Student: The target is a TusE/DsrC/DsvC family sulfur relay protein from Pseudomonadota.

Target sequence: MARRDRIPPDSGGARTMRQDDIREVLHEAEDPEDRGLLARLNEVEECDSDEMCRRAAEDGLELTDEHLEVLCFLRKHYVRHGPARSATELTRLLSRQFAERGGRRYLYNLFPRGPILQASWIAGVPLPEGTVDLSFGSVH

Starting minibinder: SEAEREETRRLVRAFFEEYPELSPRWRRRVLFFAEIVKEGEDFERLMRRLRRLLRILERAVERRRRRQ

A model of the two together, with the target as the first chain:
Amino acid sequence: MARRDRIPPDSGGARTMRQDDIREVLHEAEDPEDRGLLARLNEVEECDSDEMCRRAAEDGLELTDEHLEVLCFLRKHYVRHGPARSATELTRLLSRQFAERGGRRYLYNLFPRGPILQASWIAGVPLPEGTVDLSFGSVH
Amino acid sequence: SEAEREETRRLVRAFFEEYPELSPRWRRRVLFFAEIVKEGEDFERLMRRLRRLLRILERAVERRRRRQ
Repeated sequence: MARRDRIPPDSGGARTMRQDDIREVLHEAEDPEDRGLLARLNEVEECDSDEMCRRAAEDGLELTDEHLEVLCFLRKHYVRHGPARSATELTRLLSRQFAERGGRRYLYNLFPRGPILQASWIAGVPLPEGTVDLSFGSVH
Repeated sequence: SEAEREETRRLVRAFFEEYPELSPRWRRRVLFFAEIVKEGEDFERLMRRLRRLLRILERAVERRRRRQ
């Protein structure tokens, strides 16, 4: 769960429901599959279009429609299926999905720092399971 | 199918017309939920899961209406 420090708490709502807060609905969802899907949907919604653009800019990327196509595919896949088991699995998934555009080469052209690490960060999707935690890296 | 997509849209439209307290963001969430479930399920199961979600939202609105 991401903090909302970069997005101020909703302080302006009159007596509207907490209409942007999905937690009440999650609490009442009885089907675990529905609950998981809704929880992941909430997670990706916290990284909206403006946030994706900010993350891309940190890497010197300007998001084009082609970038957005890949990012949206990653977000949708995550919401539907949960985190990928490995970077290898996710690479194969992306390469197949975008094979007609050039597959792996296409993906590296769009995301030069690595289509898995860079695209997952920008999309607000958790890194694949077993991926090295960047907090252990010297760049932090 | 297109007929199934139209039925889904009709259900969602009618629901949000009845419960205007729910923001447009909730309508987008419900439609996205339906899209995701549709790709993995047959239409009957999609409709069951969608109706469950809508009932949860209905109860939430009813609780808010009672507090007013």

Tutor: The structures and effects we discuss are computed, not measured, and real binding may differ.

Student: Suppose phenylalanine 32 to proline and arginine 45 to lysine are introduced into the binder. What happens?

Tutor: Predicted binding weakens sharply, and no reliable pose emerges. Phe32, in the binder's second helix, rests against the target's Leu41, Lys76 and Val79, while Arg45, in the third, pairs with the target's Glu33. Lysine keeps the charge, so I suspect proline, which removes the ring and disrupts helices.

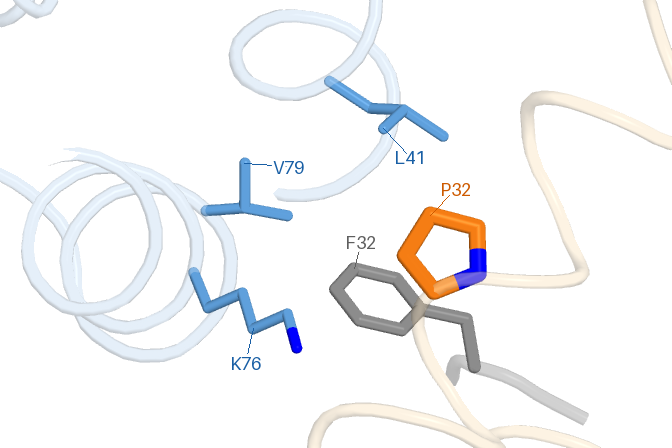
Phenylalanine 32 to proline beside the target's Leu41, Lys76 and Val79, with the old side chain gray, the new one orange and target residues blue. These views use one predicted model apiece and draw its polar contacts as dashes; a bond that most other predictions lack is treated as absent in the text.

Student: Should I prioritize arginine 25 to isoleucine, arginine 49 to leucine and valine 61 to glutamate?

Tutor: No, expected binding falls steeply, with no trustworthy pose. Arg25 in the second helix forms a salt bridge with the target's Glu45, and Arg49 in the third bridges to its Glu33 and Asp34. Hydrophobic replacements cannot pair with these acids, which may explain the loss. Val61 has no lasting target contact.

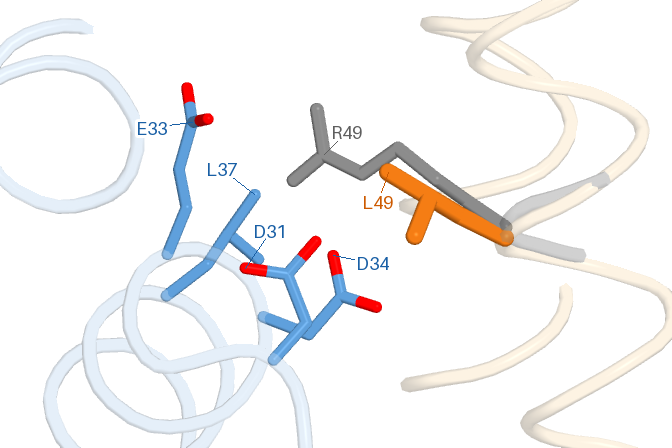
Arginine 49 to leucine, overlaid on the earlier pose, near the target's Glu33, Asp34 and Leu37.

Student: Give a verdict on leucine 22 to serine, serine 23 to leucine and arginine 63 to lysine: tighter, looser or the same?

Tutor: Much looser in the prediction, without a dependable pose. Arg63 in the third helix pairs with the target's Glu24 and Glu28, as lysine could in principle. The other two sit in a loop and hardly meet the target, so contacts offer little explanation.

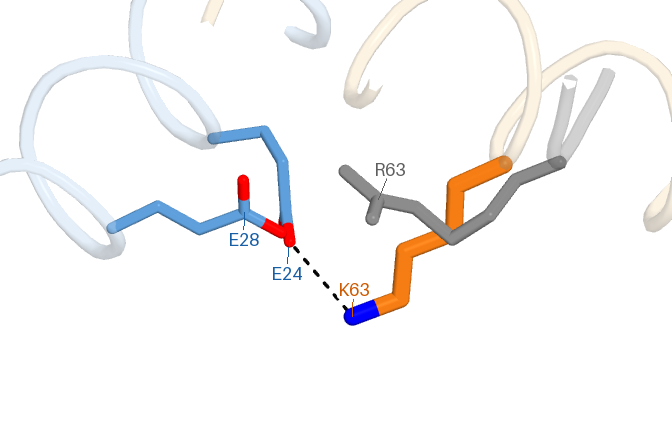
Arginine 63 to lysine near the target's Glu24 and Glu28.

Student: Do glutamate 35 to glycine and isoleucine 36 to leucine leave binding intact?

Tutor: Yes, and they are predicted to improve it, making this mutant the running best. In the second helix, Gly35 gives up a salt bridge to the target's Lys76. Position 36 stays against the target's Lys76 and Arg80 but trades Leu37 for Val79. Elsewhere, the binder's Trp26 gains the target's Leu38 and its Arg28 pairs with Glu45, although its Phe33 loses some packing. A small shift in seating may be what helps.

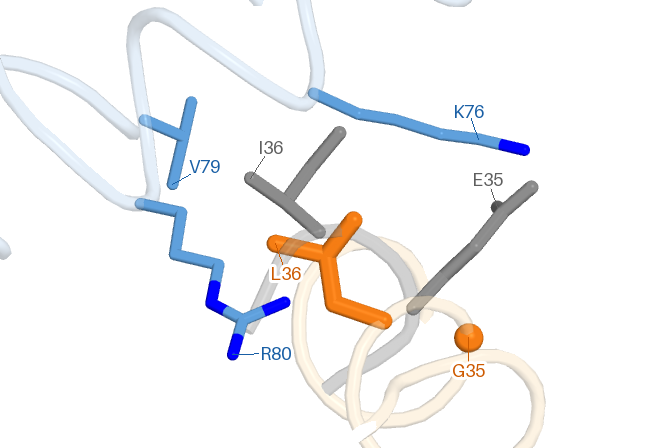
Isoleucine 36 to leucine and glutamate 35 to glycine near the target's Lys76, Val79 and Arg80, with the old binder overlaid on the new pose.

Student: Suppose we add leucine 36 to isoleucine, arginine 48 to glutamate and arginine 49 to glutamine?

Tutor: Binding likely improves, and all three carry forward. Ile36 keeps the same neighbors, and third-helix position 48 stays off the interface. Arg49 pairs with the target's Glu33 but also lies near its positive Arg40. Neutral Gln49 hydrogen-bonds to Glu33 without that repulsion, though its own contribution is not isolated.

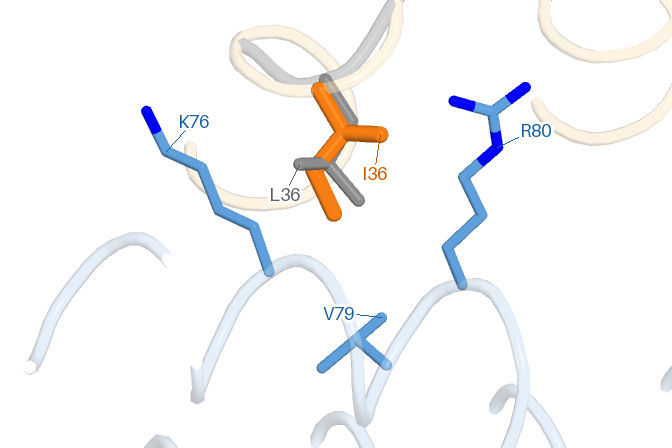
Leucine 36 to isoleucine against the target's Lys76, Val79 and Arg80.

Student: Should I prioritize aspartate 42 to glutamate with arginine 55 to proline?

Tutor: No, predicted binding drops heavily and the pose becomes uncertain. Asp42, in a loop, only grazes the target's Arg80, and glutamate preserves its charge. Arg55 makes no stable contact, but proline there probably distorts the third helix, which lines much of the interface.

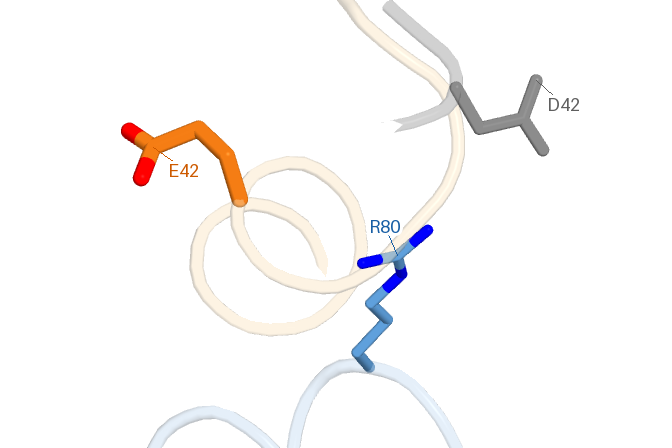
Aspartate 42 to glutamate, overlaid on the earlier pose, near the target's Arg80.

Student: What is the verdict on arginine 45 to histidine and arginine 59 to lysine?

Tutor: About the same, as modelled, so the running best stands. In this pose, either residue at 45 just brushes the target's Glu33. Lys59, in the third helix, still lies against the target's Glu28 but loses arginine's salt bridge and backbone hydrogen bond, which therefore seem dispensable.

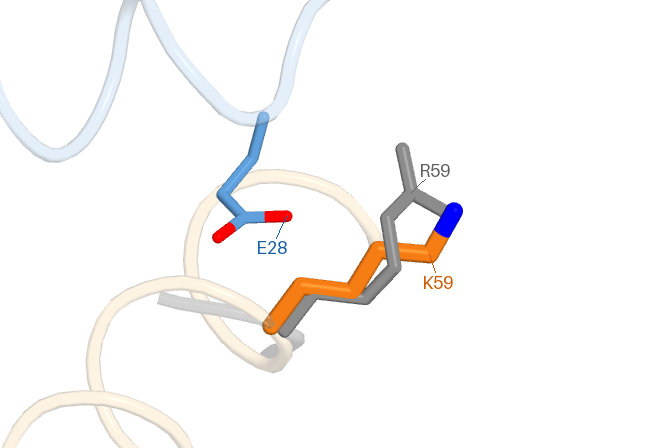
Arginine 59 to lysine beside the target's Glu28.

Student: Do glutamate 18 to arginine and glycine 35 to glutamate leave binding intact?

Tutor: Yes, and expected binding rises, giving a new running best. Position 18, in the first helix, makes no regular target contact either way, and Glu35 only skims the target's Lys76. However, the binder's loop residues Glu41 and Asp42 now engage the target's Arg80. Glutamate suits a helix better than glycine and may steady this region.

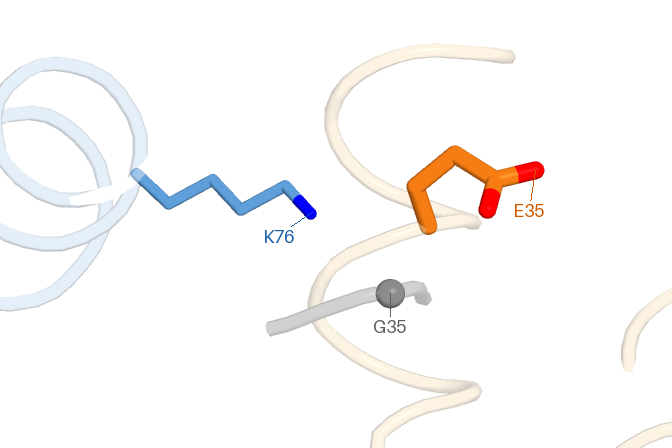
Glycine 35 to glutamate near the target's Lys76.

Student: Suppose we introduce leucine 46 to methionine, arginine 52 to histidine and arginine 63 to histidine?

Tutor: Binding probably weakens greatly. All lie in the third helix. Met46 still meets the target's Arg80, but His52 loses salt bridges to its Glu33 and Asp34, and His63 loses the bridge to its Glu28. Histidine is shorter and mostly neutral, so it likely serves these acids poorly.

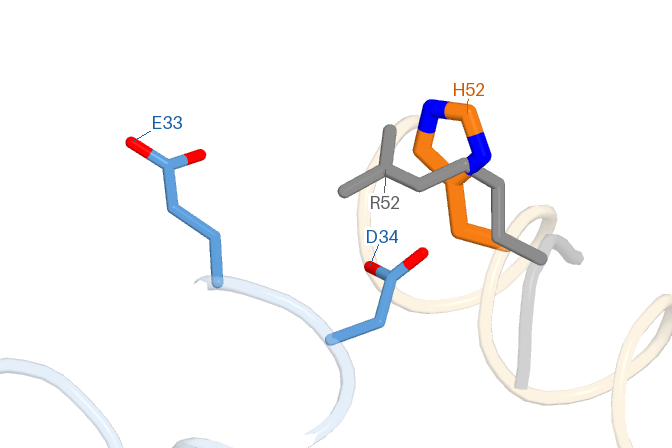
Arginine 52 to histidine near the target's Glu33 and Asp34.

Student: Should I prioritize lysine 38 to methionine and glutamine 49 to arginine?

Tutor: There is no particular reason, since predicted binding hardly changes, and the running best stays. Second-helix position 38 remains off the interface. Arg49 recovers its salt bridge with the target's Glu33 but again approaches its Arg40. Attraction and repulsion may cancel, which cautions against crediting glutamine alone for the earlier gain.

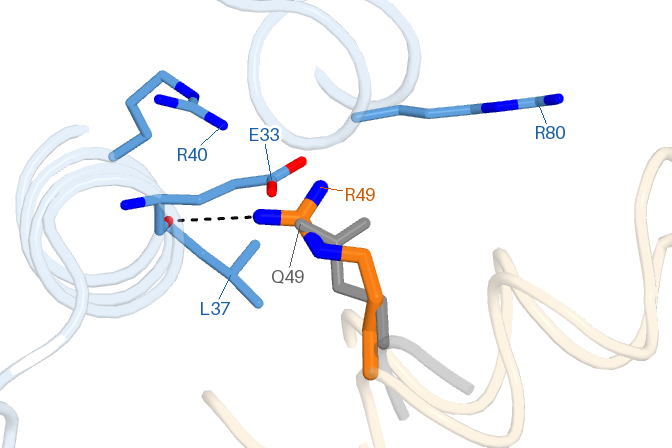
Glutamine 49 to arginine among the target's Glu33, Leu37, Arg40 and Arg80.

Student: Tighter, looser or the same for isoleucine 36 to methionine with leucine 53 to glutamine?

Tutor: Far looser by prediction, with no convincing pose. Ile36 nestles against the target's Lys76, Val79 and Arg80, and third-helix Leu53 covers its Leu38. Methionine stays hydrophobic, whereas glutamine brings a polar group to a greasy contact, making it the likelier cause.

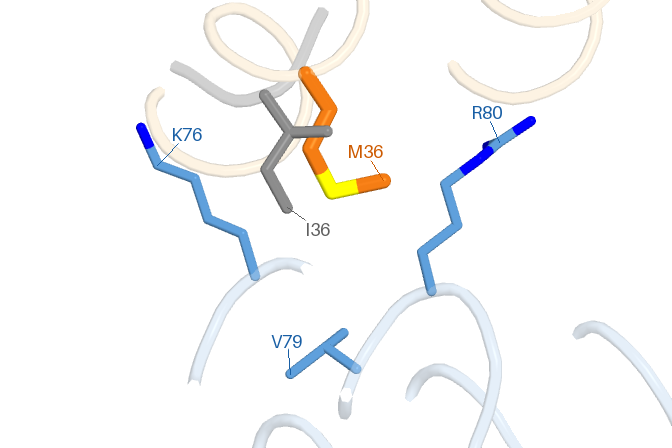
Isoleucine 36 to methionine near the target's Lys76, Val79 and Arg80.

Student: Do arginine 29 to tyrosine, arginine 52 to aspartate and arginine 64 to isoleucine leave binding intact?

Tutor: No, modelled binding is badly impaired and no clear pose remains. Second-helix Arg29 lies along the target's Leu41, hydrogen-bonds to its Asn42 and pairs with its Glu45. Arg52 bridges to the target's Glu33 and Asp34, and Arg64 to its Glu24. All these charge pairs become impossible, and Asp52 presumably repels the acids.

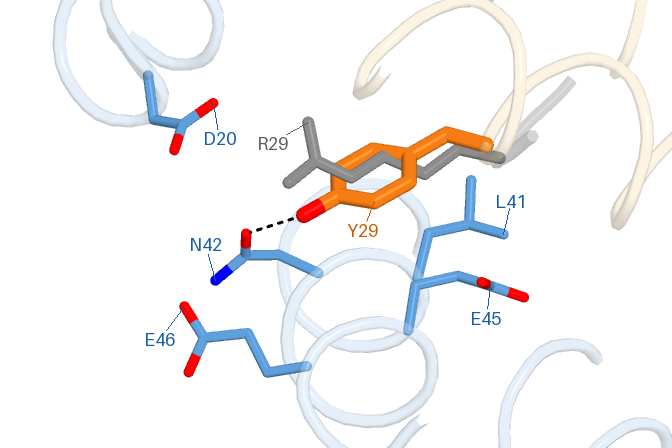
Arginine 29 to tyrosine near the target's Leu41, Asn42 and Glu45.

Student: Suppose the edits are leucine 22 to phenylalanine and glutamate 41 to glycine?

Tutor: Binding probably weakens, so neither is kept. Both are in loops. Phe22 picks up the target's Met17, but Gly41 cannot pair with the target's Arg80, and the binder's Asp42 loses its bridge there too. The new packing apparently fails to make up for this.

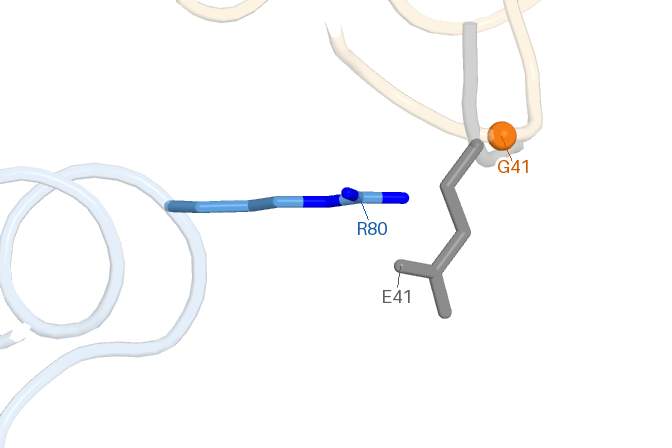
Glutamate 41 to glycine near the target's Arg80.

Student: Should I prioritize serine 23 to aspartate and arginine 64 to alanine?

Tutor: No, expected binding falls a long way. Ser23 touches the target's Asp20, whereas Asp23 puts a negative charge near its Asp21. Ala64, late in the third helix, cannot reach the target's Glu24, and the binder's Arg29 also loses its bridge to Glu45. Both edits seem ill suited to an acidic surface.

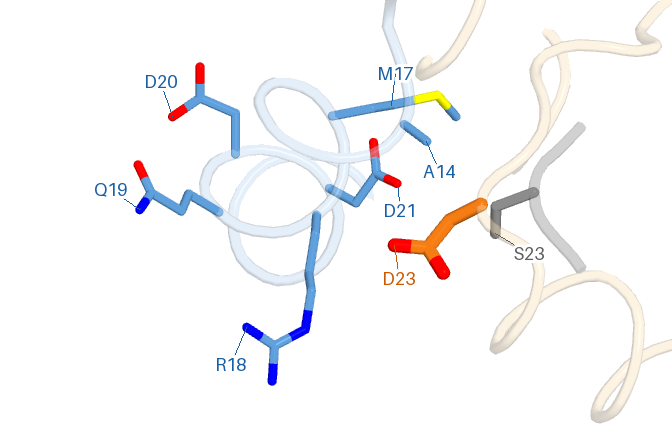
Serine 23 to aspartate near the target's Asp20 and Asp21.

Student: And the verdict on serine 23 to aspartate with leucine 46 to aspartate?

Tutor: Looser, according to the prediction. Asp23 again crowds the target's Asp21. Asp46 swaps packing on the target's Arg80 for a salt bridge, but the binder's Asp42 loses its own, and its Phe33 and Leu53 slip off the target's Leu41 and Leu38. An added charge pair may simply displace another.

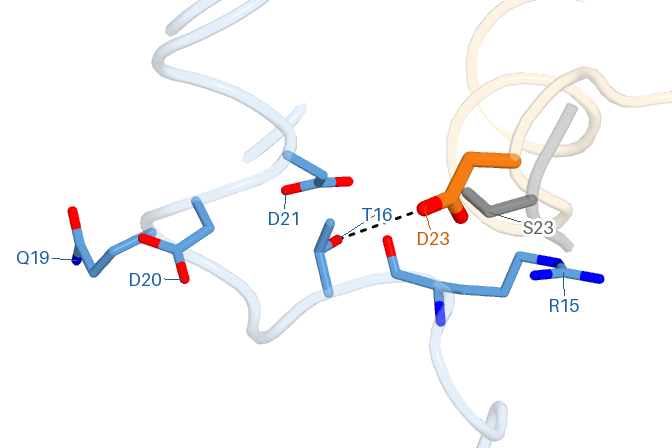
Serine 23 to aspartate beside the target's Gln19, Asp20 and Asp21.

Student: Do glutamate 21 to methionine and arginine 28 to glutamine leave binding intact?

Tutor: No, they are predicted to impair it. Loop position 21 stays clear of the target, but neutral Gln28, in the second helix, loses arginine's bridge to the target's Glu45, a plausible cause. The binder's Glu41 and Asp42 also release the target's Arg80.

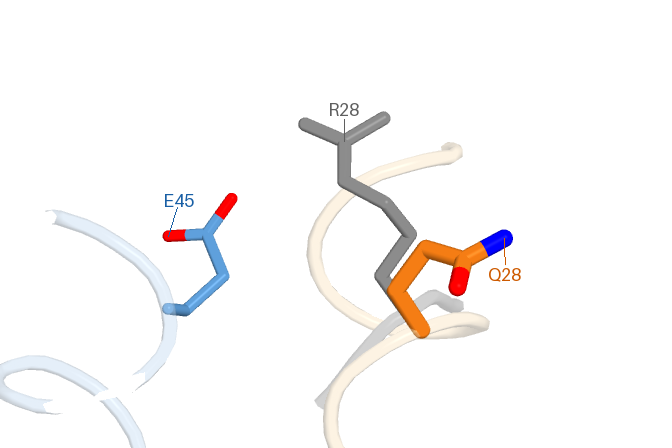
Arginine 28 to glutamine near the target's Glu45.

Student: Suppose we introduce glutamate 21 to glutamine and leucine 57 to alanine?

Tutor: Binding likely weakens. Gln21 has no lasting contact, and third-helix Ala57 is too short to cover the target's Val25 as leucine does. Despite some new contacts, the binder's Arg29 and Phe33 leave the target's Leu41, suggesting that the helices settle differently.

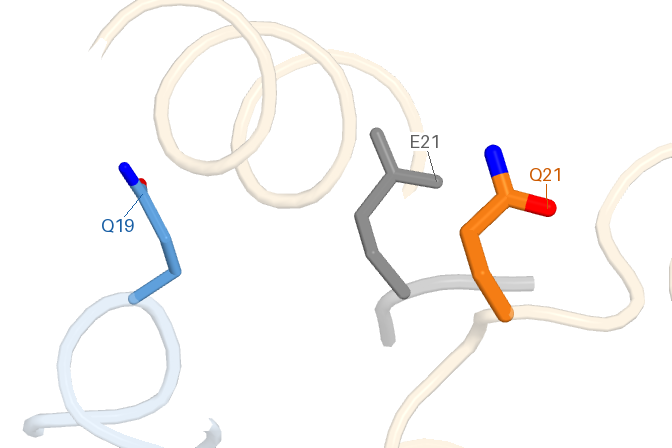
Glutamate 21 to glutamine near the target's Gln19.

Student: Should I prioritize arginine 28 to glutamine, isoleucine 36 to methionine and arginine 63 to tyrosine?

Tutor: No, predicted binding falls sharply. Met36 keeps isoleucine's neighbors, but Gln28 and Tyr63 lose salt bridges to the target's Glu45 and Glu28, and the binder's Arg29 loses its Glu45 bridge too. The missing charges are the more likely explanation.

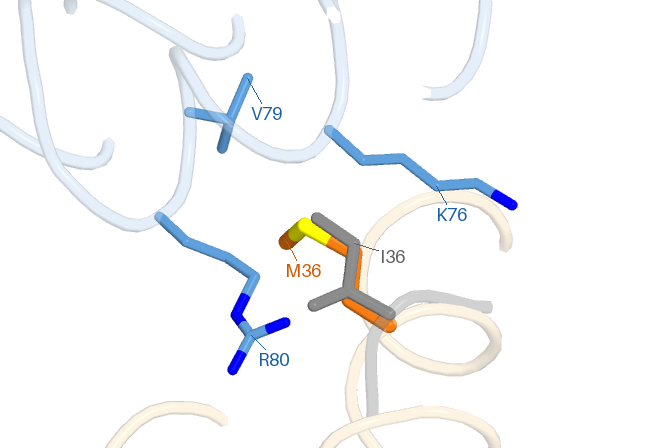
Isoleucine 36 to methionine against the target's Lys76, Val79 and Arg80.

Student: Which design is best overall?

Tutor: The mutant that gains Arg18 and recovers Glu35. Its modelled interface is confident and its predicted binding far better than the start's, yet the net edits are only glutamate 18 to arginine, arginine 48 to glutamate and arginine 49 to glutamine.

Final sequence: SEAEREETRRLVRAFFERYPELSPRWRRRVLFFAEIVKEGEDFERLMEQLRRLLRILERAVERRRRRQ

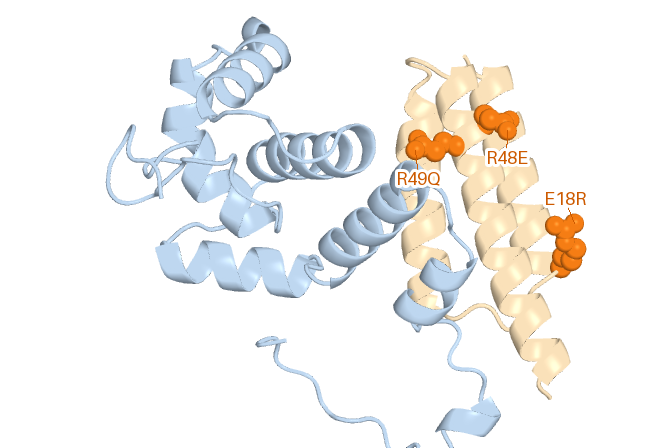
The final complex, with the target pale blue, the binder pale orange and side chains that differ from the start as orange spheres.

Student: So what does this target want from a binder?

Tutor: The predictions favor a hydrophobic center bordered by complementary charges, though the edits come in groups, so individual roles are inferred. The binder's Trp26, Phe32, Phe33, Ile36, Leu53, Ile56 and Leu57 supply bulky nonpolar side chains for the surface around the target's Val25, Leu37, Leu38, Leu41 and Val79.

Arginines are favored at binder positions 25, 28 and 29 for the target's Glu45, at 52 for its Glu33 and Asp34, at 63 for its Glu28 and at 64 for its Glu24. The target's basic Lys76 and Arg80 suit the binder's acidic Glu39, Glu41 and Asp42, with Leu46 alongside. Binder position 49 accepts glutamine or arginine, and 45 and 59 appear tolerant.

The predictions argue against prolines within the helices, small or polar residues in the hydrophobic center, acids at binder positions 23 and 52, and removing the arginines that carry the interface.